The target was a cell surface protein from Clostridioides difficile, and the sequence used may be a single domain of it. The binder was a minibinder of 87 residues. No affinities were measured: the structures were modelled, and every outcome below reflects a computed interface score.

Target sequence: MVGVSPVPVYAIGGESTLSDYIVSRYRATRIGGVDRYQTNKNVIEKFYNGAKEFYITSGDDLVYALVASPLAKNAPVVLVSNKSDKSILSGASKVTAIGISDKSIIEQCLDAVKK

Starting binder sequence: MKLNFDMGNIPKGPNGVYPIFHLKFESEEDFEKLREALAELAEEYIESDDEDSNIFEYRLTIEGVKSRITITREGEYSAIAVIEVLN

Predicted structure:
């Protein structure tokens, strides 16, 4: 009926956030992981392939992740913590931290840029 | 404070609508802490036209991006956050 081009439908999140019923009903492709860090990485790899500039924000205190989410219009927003995988930052030309004061996390991110 | 949501990282929706987050928290104290943190970060805190205390609006500028975050309380332990990019 409506004359619009088809677009892929993506369901963001794991089963606890979005059930398999919803994903199947809309014939969506799920993008999710075992936790918020893996989901975040998978979304960035899908929609920001080849990105060289990143924002980073805390995955442990999600106020900054919520307020940083509009920045995704300009560059991917990466969730980080002391234990998170930071390899997506490899080869980045610019990393901007939003609400991160933990110096060990910043150092880990800088190290990941160089790998 | 414990919030549960997945980071969507989708630049904008098909009609210019930005992602909606279903926020889940463990206590009223967690919600109050969320509101206090947002109020501290916001340029202004604007209540809706309705004086209903279940709706909270925050306007922020982070890294040159202006946004409006509208939080609507949906029950004892949940809220919906709607995020709109203003520029």
């Amino acid at each position: 009926m409506v004359g619009v081009s088809p677009v892929p439908v993506y369901a963001i999140g794991g089963e606890s956030t979005l059930s398999d019923y919803i994903v199947s009903r809309y014939r969506a492709t799920r993008i999710g992981g075992v936790d918020r860090y893996q989901t975040n990485k998978n979304v960035i790899e899908k929609f920001y392939n080849g990105a060289k500039e990143f924002y980073i924000t805390s995955g442990d205190d999600l106020v900054y992740a919520l307020v940083a989410s509009p920045l995704a219009k300009n560059a991917p927003v990466v969730l980080v913590s002391n234990k998170s995988d930071k390899s997506i930052l490899s080869g980045a030309s610019k990393v901007t931290a939003i609400g991160i004061s933990d110096k060990s996390i910043i150092e880990q991110c800088l190290d990941a840029v160089k790998k | 404070m414990k919030l549960n949501f997945d980071m969507g990282n989708i630049p904008k929706g098909p009609n210019g609508v930005y992602p909606i987050f279903h926020l889940k928290f463990e206590s009223e104290e967690d919600f109050e802490k969320l509101r206090e943190a947002l109020a501290e970060l916001a340029e202004e805190y604007i209540e809706s036209d309705d004086e209903d205390s279940n709706i909270f609006e925050y306007r922020l500028t982070i890294e040159g991006v202006k946004s409006r975050i509208t939080i609507t309380r949906e029950g004892e332990y949940s809220a919906i956050a709607v995020i709109e990019v203003l520029n």

In its modelled pose, the starting binder lay mainly against a helical stretch of the target running from Leu62 to Leu71. Binder residues Leu3, Phe5 and Phe21 covered target Leu62, Ala65, Leu66 and Ser69, while Ala37 and Leu41 on the binder's first helix met target Val63, Tyr64 and Val67. Strand residues Leu60, Ile62, Val65, Ser67, Ile69, Ile83 and Val85 reached target Val67, Pro70, Leu71 and neighboring residues. At one edge, binder Asp6 hydrogen-bonded to target Thr17 and, through its side chain, to the backbone of target Gly14. Each variant below was built on the best design so far, called the reference, which at first was this starting design.

The first variant carried p.Glu63Phe, in a loop of the binder. It ranked worse than the reference, which was kept. Glu63 had lain against target Tyr55, Leu71 and Thr96; Phe63 touched all three and added Ile98. Elsewhere, however, the side-chain hydrogen bond from binder Asp6 to the backbone of target Gly14 was lost, as were contacts from Phe5 to Leu66 and from Leu41 to Tyr64. More local contact did not bring a better result, and one possible reason is that the mutation removed a negative charge that suited this site.

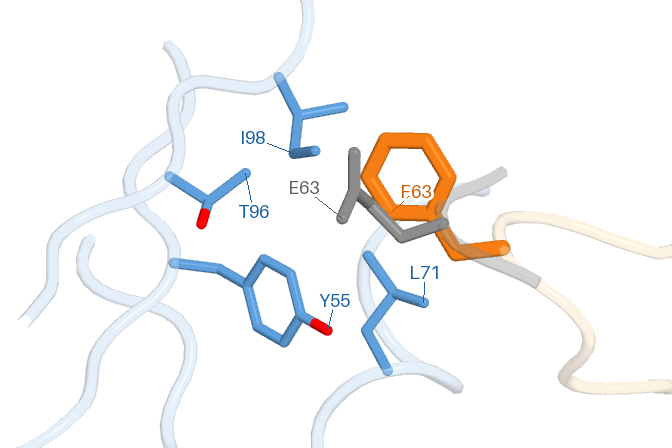
Close-up of p.Glu63Phe, with the old side chain in gray, the new one in orange and target residues Tyr55, Leu71, Thr96 and Ile98 in blue. These views use one predicted model apiece and draw its polar contacts as dashes; only those that persist from model to model count as bonds in the text.

Next came p.Val85Gln, on the sixth strand of the binder. The mutation was predicted to weaken binding, and the reference stayed as it was. Val85 had packed against target Pro70 and Lys73, whereas Gln85 made only marginal contact with either. A polar side chain probably replaced the hydrophobic valine poorly beside Pro70. Small rearrangements accompanied the change, including new contact between binder Phe5 and target Arg36 and the loss of contact between binder Met7 and target Val77.

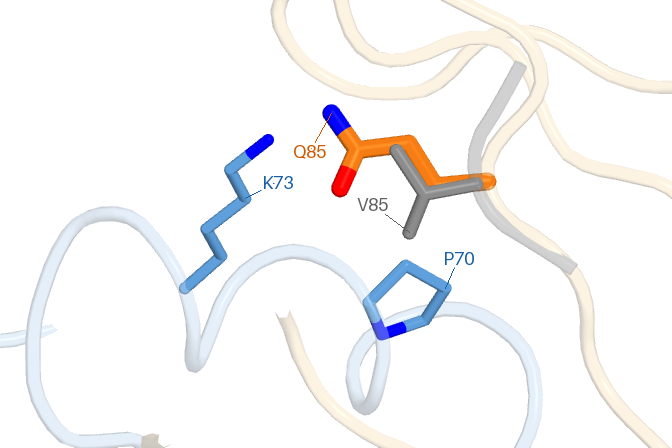
Close-up of p.Val85Gln beside target residues Pro70 and Lys73.

The third variant tested p.Leu60Lys, on the fourth strand. This mutation was favored by the calculation, and the variant became the new reference. The direct contacts do not explain why: Leu60 had packed on target Val67, and Lys60 held no lasting contact with the target. Neighboring binder residues did shift, with Tyr58 now covering Val67, Ile69 reaching Leu66 and Leu3 reaching Val63. These gains came alongside losses, among them the hydrogen bond from the Asn9 side chain to the backbone of target Val77.

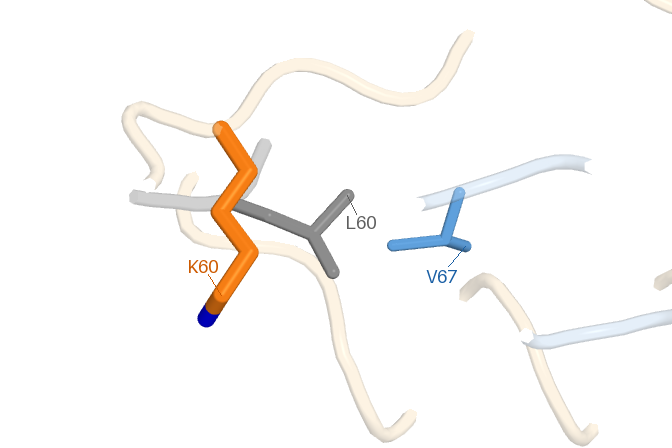
Close-up of p.Leu60Lys near target residue Val67.

With Lys60 in place, p.Asn9Tyr was introduced on the first strand. The new variant ranked far worse, so it was not carried forward. In the reference, Asn9 had no lasting contact with the target. Tyr9 packed on target Val43 and Tyr48, and its side chain hydrogen-bonded to the backbone of Val77. Yet the whole pose moved, and contacts from binder Leu3 to Val63, Phe21 to Ser69 and Leu41 to Tyr64 disappeared. The much larger side chain may have been accommodated only at the expense of the packing elsewhere.

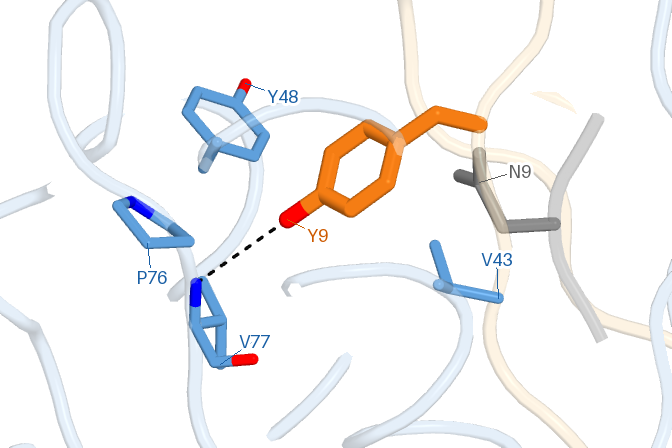
Close-up of p.Asn9Tyr, with the old binder laid onto the new pose and target residues Val43, Tyr48, Pro76 and Val77 drawn.

Another variant replaced a hydrophobic residue on the sixth strand through p.Ile83Ser. By a wide margin, it was predicted to destabilize the complex, and the reference was retained. Ile83 had packed on target Pro70. With Ser83, the modelling no longer gave a dependable placement of the binder, so no new contacts can be described. The likeliest reason is that serine, smaller and polar, could not supply the hydrophobic packing of isoleucine.

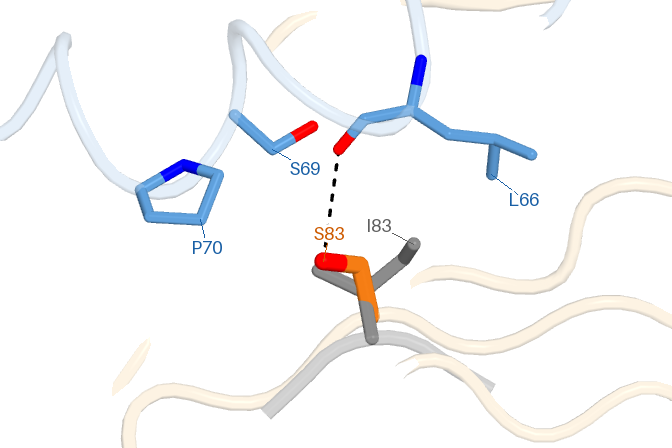
Close-up of p.Ile83Ser near target residues Leu66, Ser69 and Pro70.

Position 63 was revisited with p.Glu63Asp. The calculation left this variant level with the reference, which did not change. Glu63 had touched target Tyr55; Asp63 still did, and it also formed a hydrogen bond with that tyrosine, although the pose shifted. Both side chains are acidic, so the conserved charge may explain why the shorter one was tolerated.

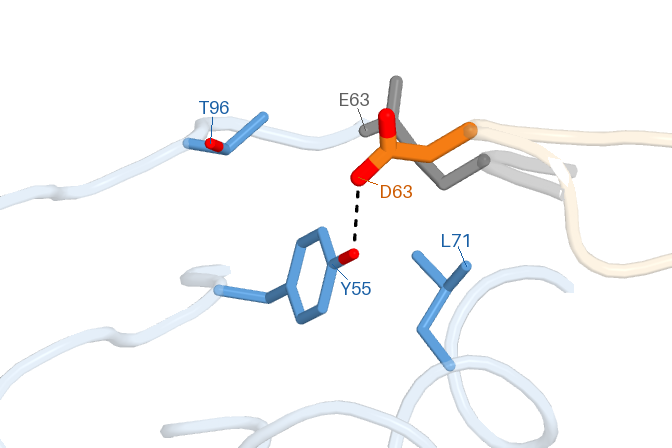
Close-up of p.Glu63Asp near target residues Tyr55, Leu71 and Thr96.

In the seventh variant, the mutation was p.Tyr58Asn, on the fourth strand. It was expected to reduce affinity greatly and was set aside. Tyr58 had covered target Val67, but Asn58 scarcely reached it. The pose shifted, and although binder Leu23 and Leu34 gained contact with Leu62 and Ile69 gained contact with Val67, Leu3 lost Val63. Those gains did not make up for the change, perhaps because asparagine lacks the large aromatic surface that tyrosine had offered to Val67.

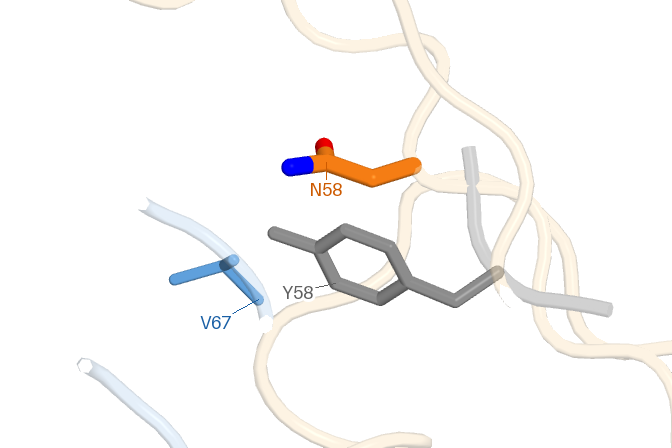
Close-up of p.Tyr58Asn, with the old binder laid onto the new pose and target residue Val67 drawn.

The first helix was examined with p.Ala37Leu. Its rank was essentially unchanged, and the reference stood. Ala37 and Leu37 both packed on target Val63, and no other contact was gained or lost. The extra hydrophobic bulk was evidently tolerated in the model, but it brought no predicted benefit.

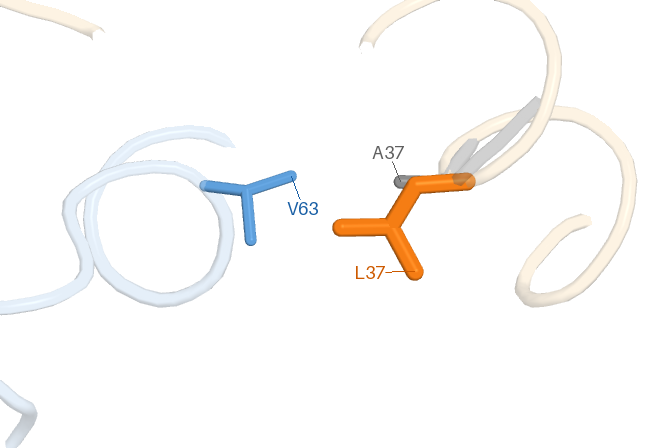
Close-up of p.Ala37Leu against target residue Val63.

On the fifth strand, p.Ser67Asp exchanged a small neutral residue for a charged one. The mutation was strongly disfavored by the calculation, and the reference was kept. Ser67 had sat against target Pro70, whereas the Asp67 variant gave no reliable pose from which to read contacts. A negative charge probably suited the nonpolar surroundings of Pro70 poorly.

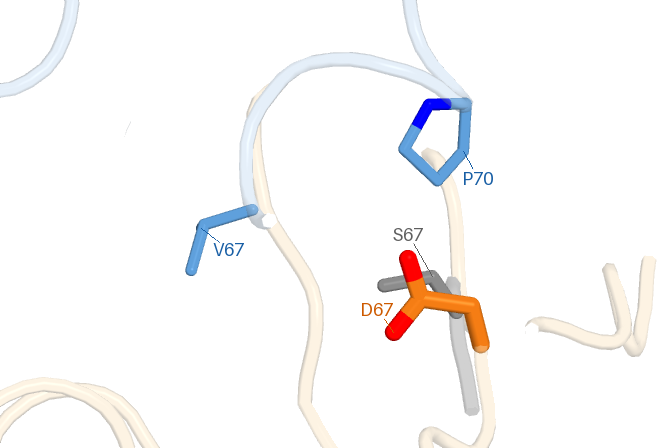
Close-up of p.Ser67Asp near target residues Val67 and Pro70.

A third replacement in the same loop, p.Glu63Ser, followed. Binding was predicted to weaken severely, and the variant was not adopted. Glu63 had packed on target Tyr55, while Ser63 made only slight contact with Tyr55 and Leu71. Binder Met1 took up contact with Val63 as Leu3 lost it. Serine is both shorter and uncharged; since aspartate, also short, had been tolerated here, the missing negative charge is the more likely problem.

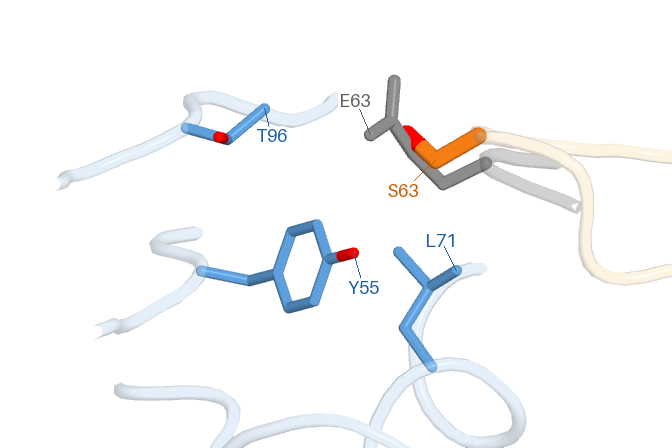
Close-up of p.Glu63Ser near target residues Tyr55, Leu71 and Thr96.

The eleventh variant carried p.Leu41Phe on the first helix. It ranked far worse than the reference, which remained in place. Leu41 had packed on target Tyr64. For the Phe41 variant, the model did not settle on a trustworthy arrangement, leaving its contacts unknown. Both residues are hydrophobic, so the greater size of the aromatic ring is a plausible cause.

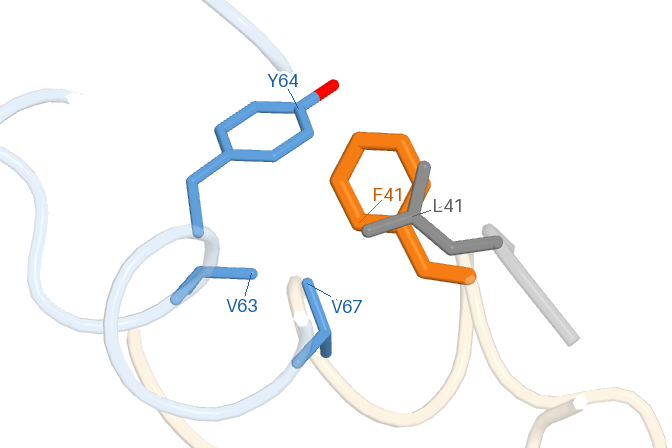
Close-up of p.Leu41Phe near target residues Val63, Tyr64 and Val67.

Back on the first strand, p.Pro11Val was tried. It was expected to enhance affinity, and the variant carrying both Lys60 and Val11 became the reference. Pro11 had only grazed target Val9. Val11 packed on target Tyr10 and Ile12 and formed a backbone-to-backbone hydrogen bond with Tyr10. The pose shifted as well: binder Met7 now met Leu62 and Leu66, Ile10 met Ala11, and the hydrogen bond from the Asn87 backbone to target Lys73 was lost. Proline's ring limits backbone hydrogen bonding, so its replacement may have helped this strand engage the target.

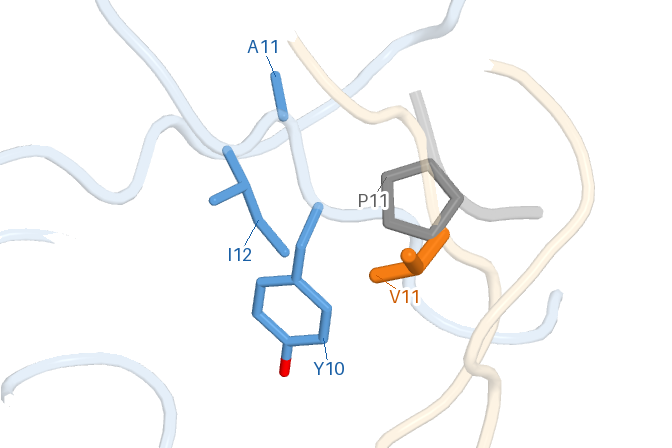
Close-up of p.Pro11Val near target residues Tyr10, Ala11 and Ile12.

The mutation p.Val65Asn then placed a polar residue on the fifth strand. This variant was predicted to be a weaker binder than the reference and was dropped. Val65 had packed on target Leu71 and Lys73, but Asn65 had only marginal contact with Leu71 and Asn74. The loss of hydrophobic surface next to Leu71 is a reasonable explanation.

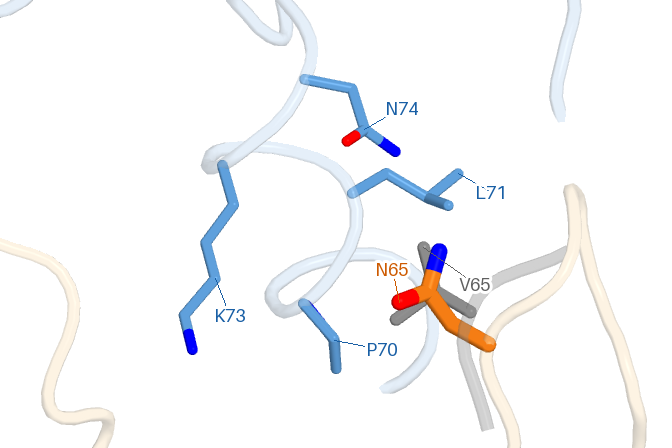
Close-up of p.Val65Asn near target residues Pro70, Leu71, Lys73 and Asn74.

On the second strand, p.Lys24Glu reversed the charge of a side chain. The complex was predicted to be heavily destabilized, and the mutation was not retained. Lys24 had packed on target Thr17; Glu24 had no lasting contact with the target. Nearby, binder Asp6 also lost Thr17, and Leu3 and Phe5 both lost Val63, while Phe5 gained contact with Arg36, including a hydrogen bond from its own backbone. The change from a positive to a negative charge may have disturbed this edge of the interface.

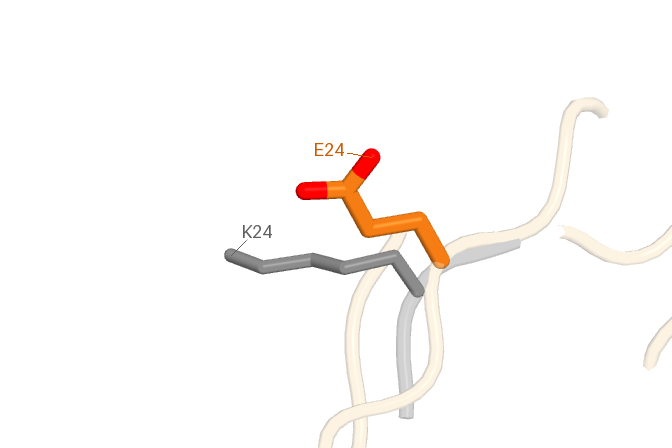
Close-up of p.Lys24Glu, with the old binder laid onto the new pose and no target residue close enough to be drawn.

Position 60 was changed again, this time by p.Lys60Phe. The variant ranked better and replaced the reference, now with Phe60 and Val11. Lys60 had made no lasting contact, whereas Phe60 packed on target Val67. On the binder's first helix, Leu34, Leu38 and Leu41 all gained contact with target Val63. A large hydrophobic ring probably suited Val67 better than a charged, flexible chain did.

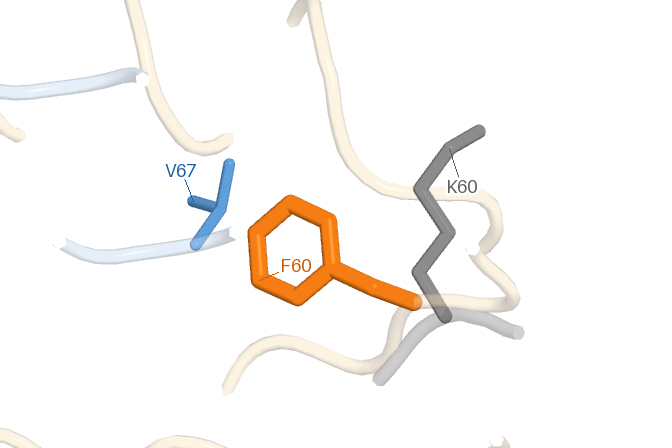
Close-up of p.Lys60Phe against target residue Val67.

The sixteenth variant bore p.Met7His, on the first strand. It ranked far below the reference and was rejected. Met7 had packed on target Leu62, Ala65 and Leu66, but His7 kept only Leu62. Binder Val11 also lost its packing on Tyr10 and Ile12, and His22 lost Tyr26. New contacts, including a hydrogen bond from the Lys24 side chain to the backbone of target Ser16, did not offset this. Histidine is more polar than methionine and probably fitted this hydrophobic patch less well.

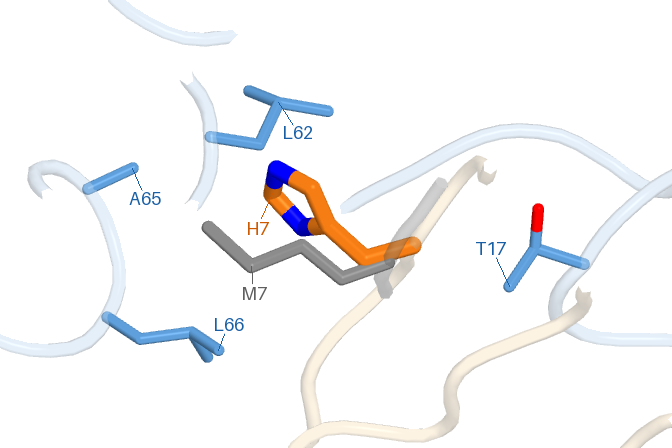
Close-up of p.Met7His near target residues Thr17, Leu62, Ala65 and Leu66.

On the same strand, p.Ile10Val shortened a hydrophobic side chain. No meaningful change in binding was predicted, and the reference was left unaltered. Ile10 had packed on target Ala11, Leu18 and Tyr26; Val10 kept Leu18 and Tyr26 but lost Ala11, while binder Ile69 gained Leu66. The two side chains are similar in character, which may be why the substitution was nearly neutral.

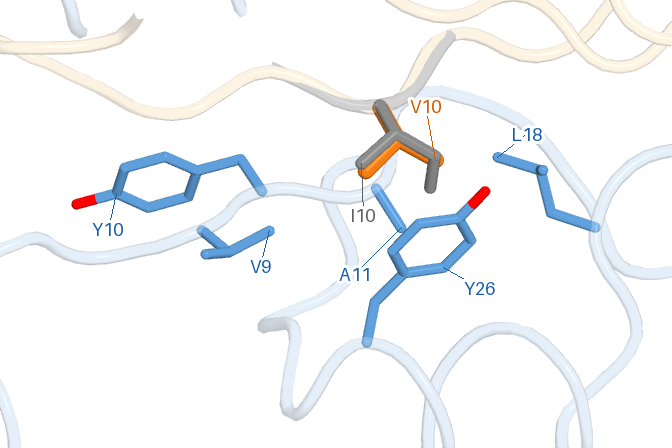
Close-up of p.Ile10Val near target residues Val9, Tyr10, Ala11, Leu18 and Tyr26.

The best design overall was therefore the one carrying p.Leu60Phe, reached by way of lysine, and p.Pro11Val. It ranked far better than the starting design, and its interface was modelled with confidence.

Best binder sequence: MKLNFDMGNIVKGPNGVYPIFHLKFESEEDFEKLREALAELAEEYIESDDEDSNIFEYRFTIEGVKSRITITREGEYSAIAVIEVLN

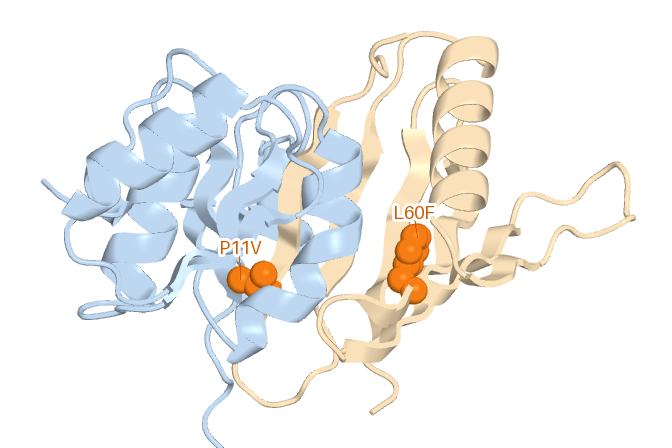
The whole final complex, with the target in pale blue, the binder in pale orange and the side chains that differ from the starting design as orange spheres.

Taken together, the predictions favor a binder that covers the target's Leu62 to Leu71 stretch with well-fitted hydrophobic side chains. Near Val67, they favor an aromatic residue at binder position 58 and phenylalanine at position 60. Lysine at 60 also ranked above the original leucine, for reasons the contacts leave unclear, and phenylalanine was never compared with leucine alone. Around Pro70 and Leu71, hydrophobic residues are favored at positions 65, 83 and 85, while position 67 is better served by a small neutral serine than by aspartate. Methionine at position 7 suits Leu62, Ala65 and Leu66. At position 41, leucine is preferred to the bulkier phenylalanine.

The edges call for different chemistry. At position 63, near Tyr55, an acidic side chain is favored: glutamate and aspartate ranked alike, while phenylalanine and serine both ranked worse. Lysine is preferred to glutamate at position 24, near Thr17. Along the first strand, valine at position 11 is favored over proline, asparagine at 9 over tyrosine, and either isoleucine or valine serves at 10. Position 37 accepts alanine or leucine equally.

What the predictions advise against is polar or charged replacement of the hydrophobic contacts, reversal of the charge at position 24, and added bulk at positions 9 and 41. They also caution against judging a mutation by its new contacts alone, since Tyr9 and Phe63 both gained local contacts and still ranked worse. Most positions were tested with only one or two substitutions, so these preferences remain provisional, and whether any of the designs binds is unknown.